Engineer: How does a nanobody grip a helical surface where oily side chains sit among charged and polar ones that need water or a bonding partner? The target is a tetratricopeptide repeat protein.

Target sequence: MSERIEQLQKLLETDPNDPFCLYGLAQEYGKEDDHEQAVAWYDRTLEADANYCYAYYHKAKSLDELDRTEEARETLERGIERAQAVGDEKALGELAGYLDALT

Starting nanobody: QVQLVESGGGLVQAGGSLRLSCAASGRDFSTYISGWFRQAPGKEREFVAAINLVRDKTYYADSVKGRFTISRDNAKNTVYLQMNSLKPEDTAVYYCAALAVYPAEGGYDWSIYWGQGTQVTVSS

Modelled complex:
Amino acid sequence: MSERIEQLQKLLETDPNDPFCLYGLAQEYGKEDDHEQAVAWYDRTLEADANYCYAYYHKAKSLDELDRTEEARETLERGIERAQAVGDEKALGELAGYLDALT
Amino acid sequence: QVQLVESGGGLVQAGGSLRLSCAASGRDFSTYISGWFRQAPGKEREFVAAINLVRDKTYYADSVKGRFTISRDNAKNTVYLQMNSLKPEDTAVYYCAALAVYPAEGGYDWSIYWGQGTQVTVSS
């Protein structure tokens, strides 16, 4: 287990629902090509903060790596809805661009 | 790069007080969590206190609750540890640590930085 994963897990012991740490953990698993774990931790991120817009983007990337492309499209569609709702124009553009590339 | 500089350590008698400072410097970063760890000779480094600067939460090890207070001055990028009612078992090198956050492609990246440590010695 990488040192960065252990560091984030330690922080989560004190604040288990910290969206930044949950998102970071998902990204670390994605860097290790453990996309099953990455998706699980992005889901935990979205449970803690449904407006964590880049979690939708990177969850979709991991789902696509797992050949779960329909789920990736659905994830991007939800991310677009949330990015529009909170006015995050940068995330909206990136989510929409990725969805277009998958369709 | 982020650099952390501790100050405020020294020698104090039991029952006394010290205030440690941890000043962070660098470019294009923000601090998400900052905190203090300590290491006594022959012992493992242990957690003392932390503050989440975004969520406004503080955390303390049981051994220091009620005696130590962590606080911040955002204008100075500085975190403080006020140590009251000091005991000989608080003797250690105190290290500050910070989780720094940077802009990155597709969101954020982060790194943990450590200070050089400052000695705190509490005599009976």
């Amino acid at each position: 287990m990488s040192e960065r994963i252990e560091q984030l897990q330690k922080l989560l012991e004190t604040d288990p629902n910290d969206p930044f740490c949950l998102y970071g953990l998902a990204q670390e698993y994605g860097k290790e090509d453990d996309h099953e774990q990455a998706v699980a931790w992005y889901d935990r991120t979205l449970e803690a903060d449904a407006n964590y817009c880049y979690a939708y983007y990177h969850k979709a990337k991991s789902l696509d790596e797992l050949d779960r492309t329909e789920e990736a499209r659905e994830t991007l569609e939800r991310g677009i809805e949330r990015a529009q709702a909170v006015g995050d124009e940068k995330a909206l553009g990136e989510l929409a661009g990725y969805l277009d590339a998958l369709t | 790069q982020v650099q952390l500089v501790e100050s405020g350590g020294g020698l104090v008698q039991a029952g006394g007080s010290l205030r440690l400072s941890c000043a962070a410097s660098g470019r294009d970063f923000s601090t998400y969590i900052s905190g203090w760890f300590r290491q006594a000779p022959g012992k493992e480094r242990e957690f003392v206190a932390a503050i989440n600067l975004v969520r406004d939460k503080t955390y303390y090890a049981d051994s220091v609750k009620g005696r130590f207070t962590i606080s911040r001055d955002n204008a100075k990028n500085t975190v403080y540890l006020q140590m009251n009612s000091l005991k000989p078992e608080d003797t250690a090198v105190y290290y500050c640590a910070a989780l720094a956050v940077y802009p990155a492609e597709g969101g954020y990246d982060w790194s943990i930085y450590w200070g050089q440590g400052t000695q705190v010695t509490v005599s009976s």

Analyst: It has to cover the oily groups without stranding the polar ones. All structures and binding effects here are computed rather than measured, and may be mistaken. Numbering is sequential along each chain, with no antibody scheme, and the template is the best design so far.

Engineer: What about valine in place of Ile33 in the binder's CDR1 loop and glutamine in place of Trp110 in CDR3? The isoleucine touches target Leu11, and the tryptophan touches target Arg4, Leu8, Phe20 and Glu28.

Analyst: This mutant is predicted to bind worse, so the start remains the template. No reliable pose emerges, leaving lost hydrophobic surface as only a plausible cause.

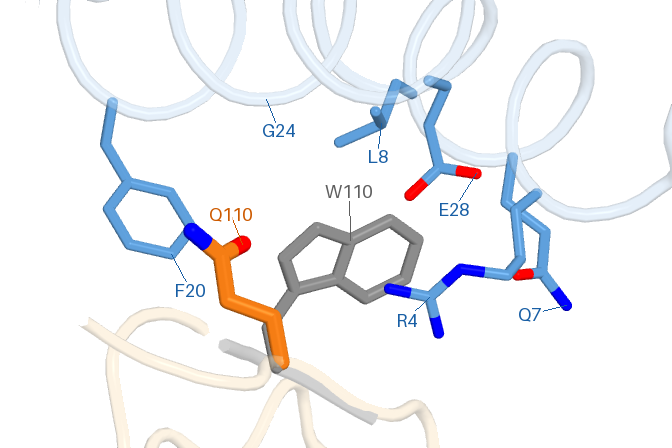
Glutamine (orange) in place of Trp110 (gray), overlaid on the earlier pose, with target residues including Arg4, Leu8 and Phe20 in blue. Only one of the repeated predictions is pictured each time, with dashes for its possible hydrogen bonds; the text follows the consensus of the predictions, so the two can differ.

Engineer: And serine in place of Lys57 in CDR2, with leucine in place of Ile112 in CDR3? The lysine forms a salt bridge with target Asp15, and the isoleucine rests on target Gln7.

Analyst: It is predicted to bind better and becomes the template. Ser57 hydrogen-bonds to Asp15 and the target's Thr14 backbone, while Leu112 meets target Leu8. The pose shifts, bringing binder Tyr32, Ile33 and Phe37 onto target Cys21, Leu12 and Gln7, respectively. Either replacement may let the binder settle more snugly.

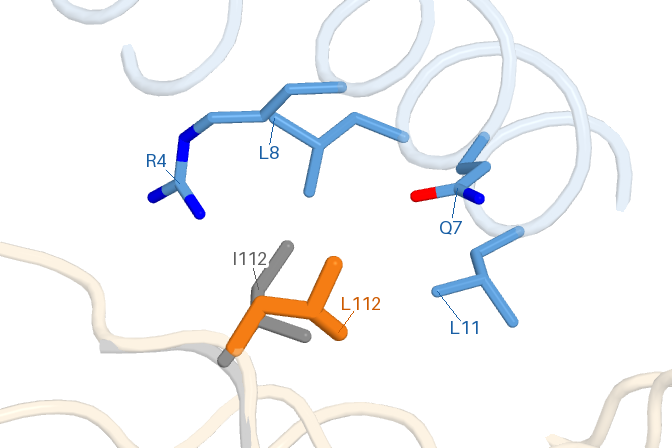
Leucine in place of Ile112, overlaid on the new pose, near target Gln7 and Leu8.

Engineer: Binder Ile33 now touches target Leu11 and Leu12, and CDR3's Asp109 pairs with target Lys31. What of methionine in place of Ile33 and serine in place of Asp109?

Analyst: That is predicted to bind far worse. Met33 keeps only Leu11, and Ser109 has no stable partner, so both lost packing and the lost salt bridge may contribute.

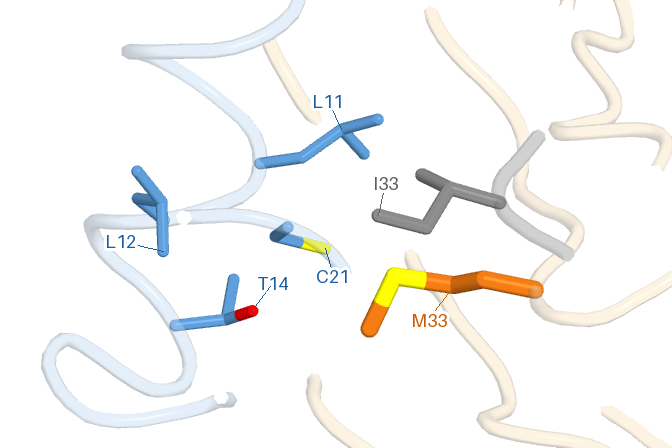
Methionine in place of Ile33, near target Leu11 and Leu12.

Engineer: How about valine in place of that same Ile33 and valine in place of Gly35, which grazes target Leu11?

Analyst: The mutant is predicted to bind far worse. The pose moves, Val33 loses target Leu12, and Val35 still only grazes Leu11. Valine, a carbon shorter than isoleucine, may lack the reach at 33.

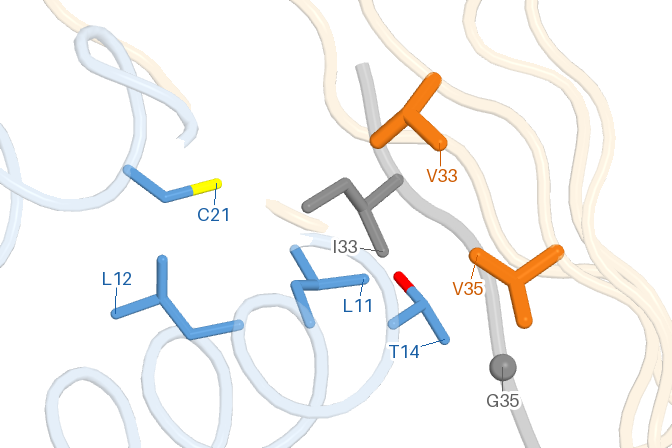
Valines in place of Ile33 and Gly35, near target Leu11 and Leu12.

Engineer: Binder Ser57 bonds to target Thr14 and Asp15, while CDR3's Glu105 sits near the like charge of target Glu94. What about arginine in place of Ser57 and lysine in place of Glu105?

Analyst: It is predicted to bind worse. Arg57 forms a salt bridge with Asp15 but misses Thr14 in a shifted pose, and Lys105 finds no lasting partner. The long arginine may disturb the fit.

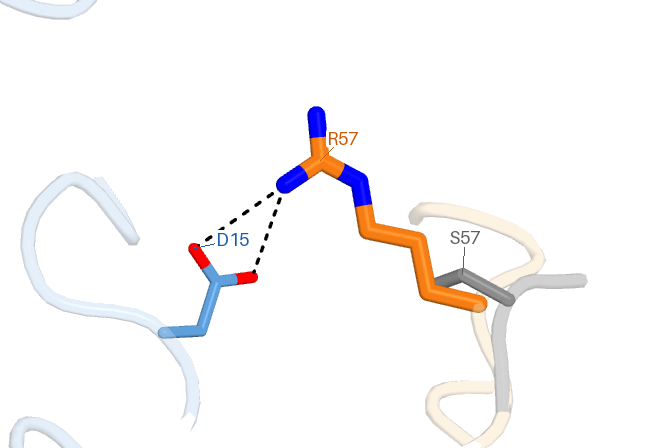
Arginine in place of Ser57, overlaid on the new pose, near target Asp15.

Engineer: What happens with threonine in place of Trp110 and serine in place of Leu112? The tryptophan now covers target Leu12, Cys21 and Gly24, and the leucine covers target Leu8.

Analyst: This one is predicted to bind far worse. Its pose is too uncertain to assign contacts, but small polar groups probably cannot cover that nonpolar patch.

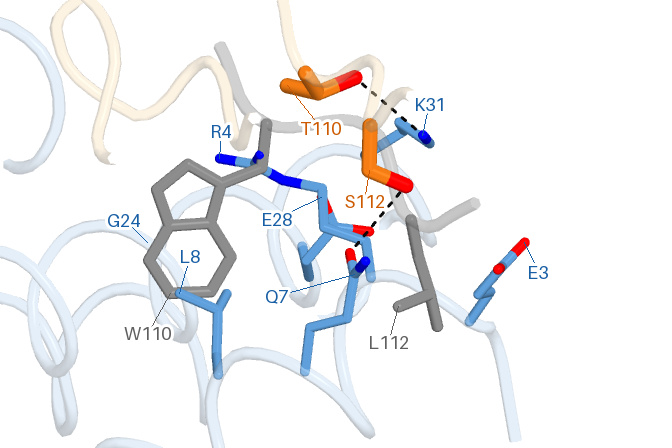
Threonine in place of Trp110 and serine in place of Leu112, with target Leu8 and Gly24.

Engineer: And alanine in place of Ser57, the partner of target Thr14 and Asp15, with phenylalanine in place of Tyr108? That CDR3 tyrosine touches target Phe20, and its backbone bonds to target Gln27.

Analyst: The combination is predicted to bind worse. Ala57 holds no steady contact, and Phe108 merely brushes target Tyr23 and Gln27. Each loses a hydroxyl, and either loss could matter.

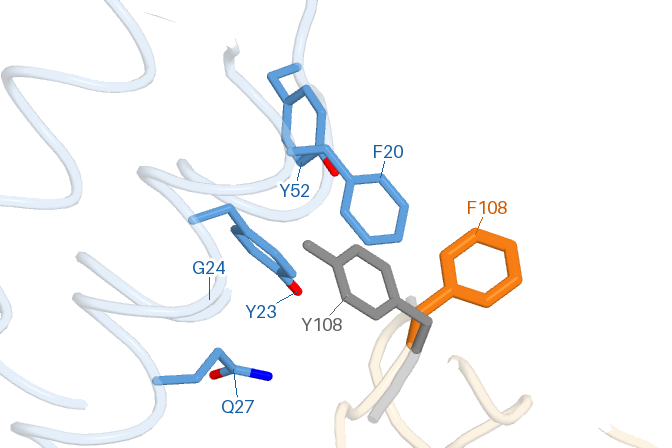
Phenylalanine in place of Tyr108, near target Phe20, Tyr23 and Gln27.

Engineer: CDR1's Tyr32 bonds to target Asp18 and lies against target Phe20 and Cys21. What about arginines in place of Tyr32 and of Ser57, with its bonds to target Thr14 and Asp15?

Analyst: That mutant is predicted to bind worse. Arg32 keeps only Phe20, and Arg57 pairs with Asp15. Positive charge near these acids apparently does not repay the lost contacts.

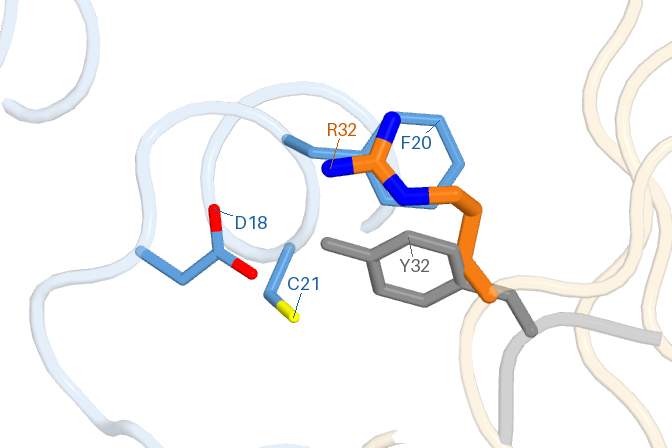
Arginine in place of Tyr32, near target Asp18, Phe20 and Cys21.

Engineer: What of histidine in place of that Tyr32, with tryptophan in place of CDR3's Gly107, which skims target Tyr23 and Tyr54?

Analyst: It is predicted to bind worse. His32 retains target Asp18 and Phe20 but loses Cys21. Trp107 reaches target Tyr57 and His58, while binder Tyr108 loses its backbone bond, suggesting that the bulk displaces the loop.

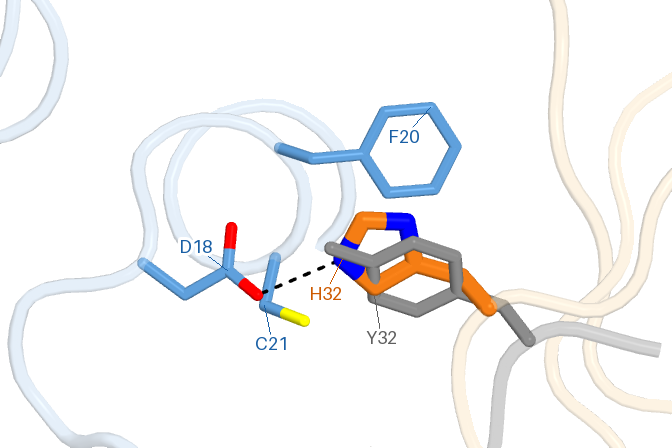
Histidine in place of Tyr32, near target Asp18, Phe20 and Cys21.

Engineer: How about asparagine in place of Ser57 and serine in place of Thr58? Ser57 bonds to target Asp15 and Thr14, and Thr58 just brushes the latter.

Analyst: The pair is predicted to bind worse. Ser58 still brushes Thr14, but Asn57 bonds only to Asp15. The missing bond to Thr14's backbone may matter, though binder Tyr108 also loses its bond to target Gln27.

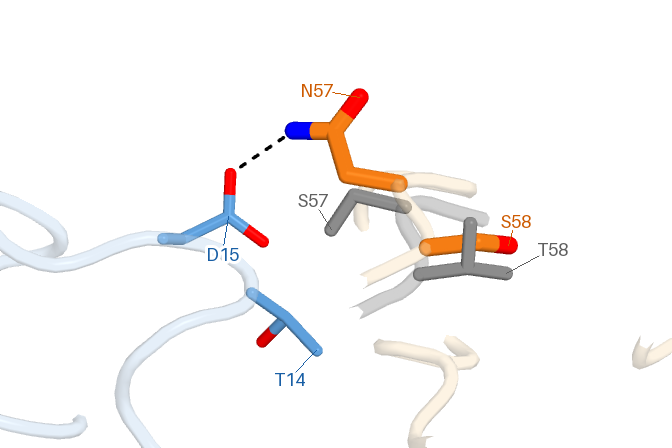
Asparagine in place of Ser57 and serine in place of Thr58, near target Thr14 and Asp15.

Engineer: CDR1's Ser34 grazes target Leu11, and CDR3's Leu99 lies against target Leu8 and Leu11. What about threonine in place of Ser34 and isoleucine in place of Leu99?

Analyst: This mutant is predicted to bind far worse. Thr34 has no stable contact, and Ile99 trades Leu8 for target Phe20. Both branch next to the backbone, which may spoil the fit.

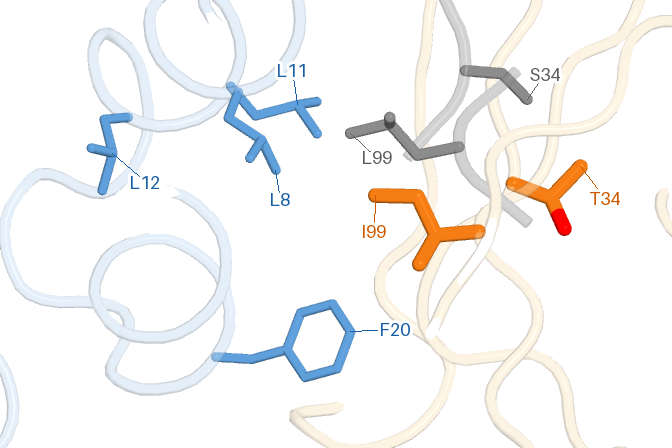
Isoleucine in place of Leu99 and threonine in place of Ser34, near target Leu8, Leu11 and Phe20.

Engineer: And isoleucine in place of Trp110, which covers target Leu12, Cys21 and Gly24, with lysine in place of Leu112, on target Leu8?

Analyst: It is predicted to bind worse. Lys112 still touches Leu8, but Ile110 moves to target Phe20, its backbone bonding to target Lys31. Isoleucine probably cannot fill the space of tryptophan's rings.

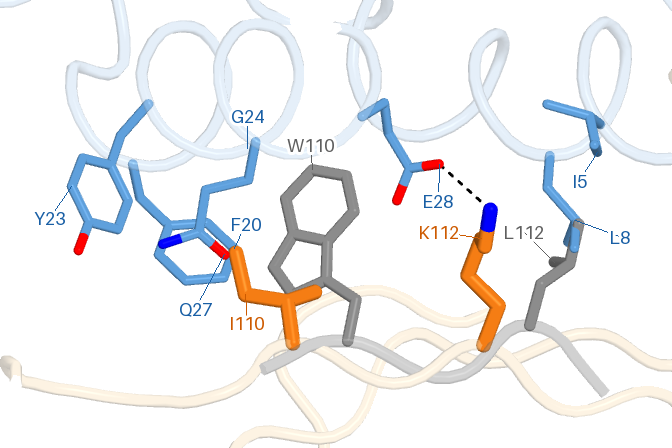
Isoleucine in place of Trp110 and lysine in place of Leu112, near target Leu8, Phe20 and Gly24.

Engineer: In CDR2, Ala50 touches target Leu11 and Ile51 skims target Thr14. What of phenylalanine in place of Ala50 and threonine in place of Ile51?

Analyst: That is predicted to bind worse. Phe50 lands on Thr14, Thr51 has no steady partner, and binder Ile33 loses target Leu12 as the pose shifts. The ring may be too large for alanine's spot.

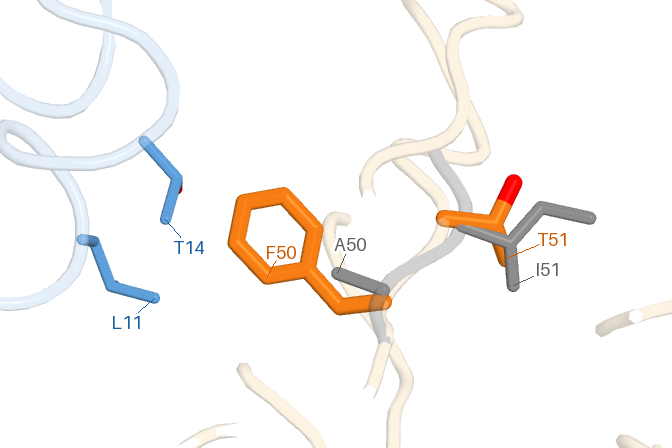
Phenylalanine in place of Ala50 and threonine in place of Ile51, overlaid on the new pose, near target Leu11 and Thr14.

Engineer: What about valine in place of Ile33 and glutamate in place of Leu112? Between them, the originals cover target Leu8, Leu11 and Leu12.

Analyst: The mutant is predicted to bind worse. Val33 loses steady contact and Glu112 hydrogen-bonds to target Gln7, probably a poor exchange for covering those leucines.

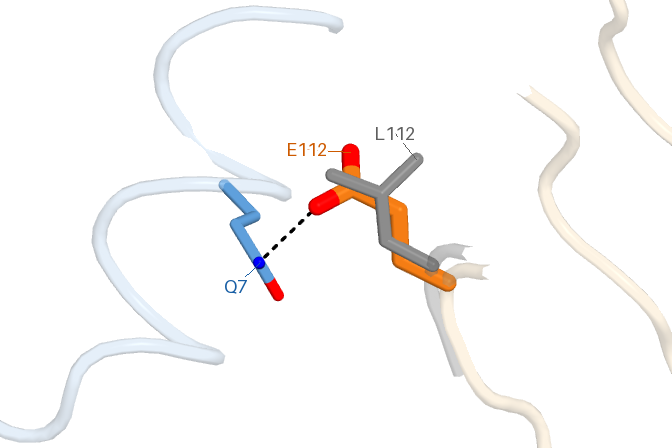
Glutamate in place of Leu112, overlaid on the new pose, near target Gln7.

Engineer: And arginine in place of Tyr108, with glutamate in place of Ser111? The tyrosine touches target Phe20 and bonds through its backbone to target Gln27, while the serine has no regular partner.

Analyst: This is predicted to bind better and becomes the template. Arg108 stays on Phe20, Glu111 forms a salt bridge with target Arg4, and binder Trp110 gains target Leu25 and a hydrogen bond to target Glu28. The charge pair may anchor CDR3, though neither replacement is tested alone.

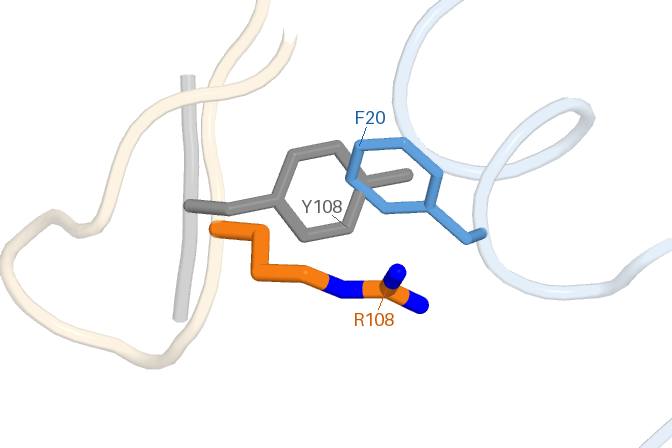
Arginine in place of Tyr108, overlaid on the new pose, near target Phe20.

Engineer: CDR3's Val101 rests on target Phe20, and Leu112 on target Leu8. How about alanine in place of Val101 and isoleucine in place of Leu112?

Analyst: It is predicted to bind far worse. Both keep their partners, so the contacts do not explain the drop.

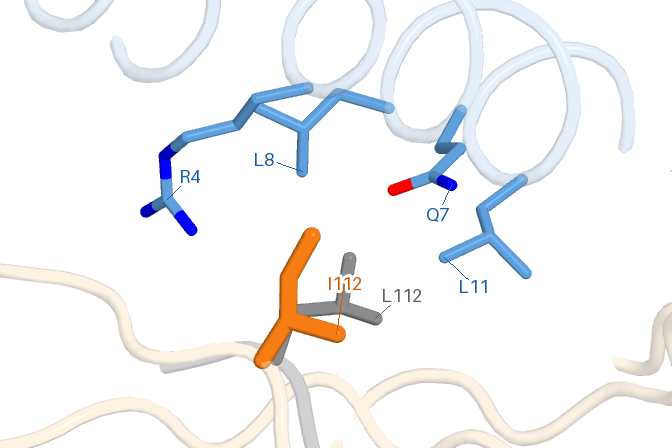
Isoleucine in place of Leu112, near target Gln7, Leu8 and Leu11.

Engineer: What of glutamate in place of Val101 and leucine in place of Arg108, where both originals touch target Phe20?

Analyst: That mutant is predicted to bind far worse. Glu101 stays on Phe20, Leu108 only skims target Tyr23 and Gln27, and binder Trp110 loses target Leu12 and Leu25. An acid against a nonpolar ring may be costly, as may the looser tryptophan.

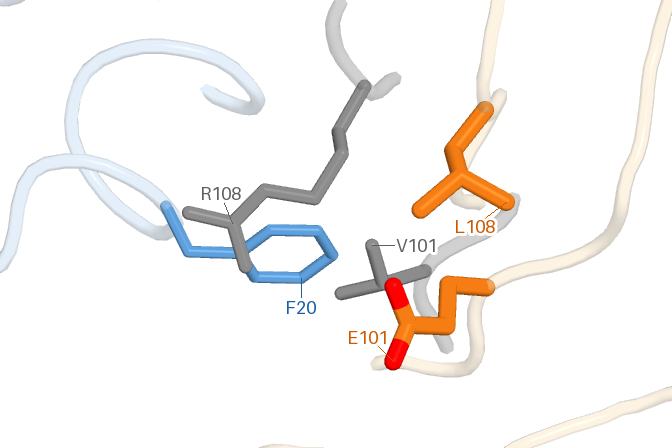
Leucine in place of Arg108 and glutamate in place of Val101, overlaid on the new pose, near target Phe20.

Engineer: CDR2's Tyr59 lies on target Glu13 and Thr14, and CDR3's Gly106 grazes target Tyr54. What about asparagine in place of Tyr59 and valine in place of Gly106?

Analyst: The pair is predicted to bind worse. Asn59 keeps its partners, and Val106 gains packing against target Tyr54 and Tyr57 and a backbone bond to target His58. Binder Trp110 loses target Leu25, but the cause is unclear.

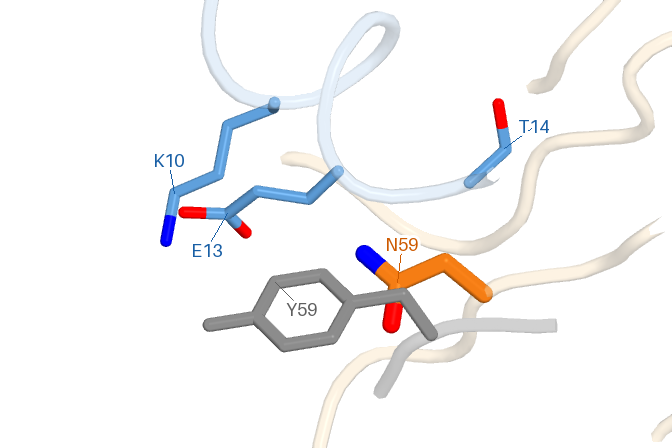
Asparagine in place of Tyr59, near target Lys10, Glu13 and Thr14.

Engineer: And tyrosines in place of Arg108 and Trp110? Both originals touch target Phe20, and the tryptophan also spans target Leu8, Leu12, Cys21, Gly24, Leu25 and Glu28.

Analyst: It is predicted to bind far worse. Tyr108 has no stable contact. Tyr110 touches Leu8 and hydrogen-bonds to Glu28 and Gly24's backbone, but loses Leu12, Phe20, Cys21 and Leu25. A single ring probably covers too little.

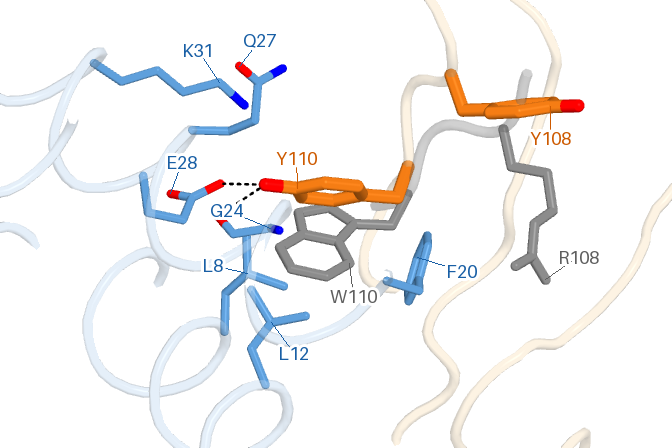
Tyrosines in place of Trp110 and Arg108, near target Leu8, Phe20, Gly24 and Glu28.

Engineer: Which design comes out best?

Analyst: The one with serine in place of Lys57, arginine in place of Tyr108, glutamate in place of Ser111 and leucine in place of Ile112. It has a confidently modelled interface and is predicted to bind far better than the start.

Final sequence: QVQLVESGGGLVQAGGSLRLSCAASGRDFSTYISGWFRQAPGKEREFVAAINLVRDSTYYADSVKGRFTISRDNAKNTVYLQMNSLKPEDTAVYYCAALAVYPAEGGRDWELYWGQGTQVTVSS

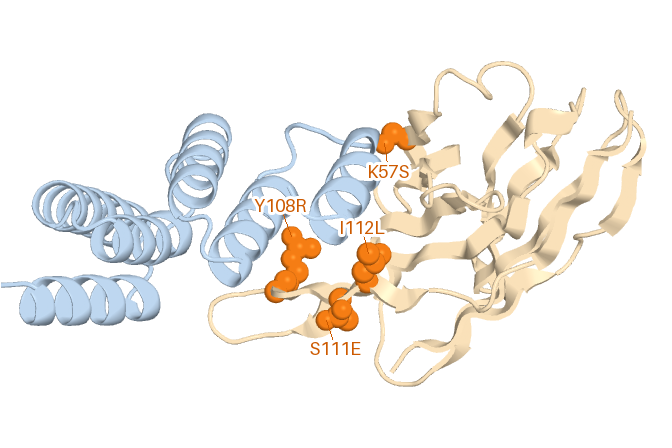
The final complex, with the target pale blue, the binder pale orange and side chains that differ from the start as orange spheres.

Engineer: What does this target want from a binder?

Analyst: The predictions favor hydrophobic cover for target Leu8, Leu11, Leu12 and Phe20. The binder supplies it through a broad tryptophan at 110, tyrosine at 32, and the aliphatic Ile33, Val101 and Leu112, helped by framework Phe37. Around that core, they favor a small hydroxyl at 57 for the target's Thr14 backbone and an acid at 111 facing target Arg4, alongside arginine at 108.

Because the replacements come in pairs, each preference is an inference. The predictions argue against shrinking or charging the core, altering its branching, or adding bulk at binder positions 35, 50, 57, 106 and 107, even when that creates new contacts.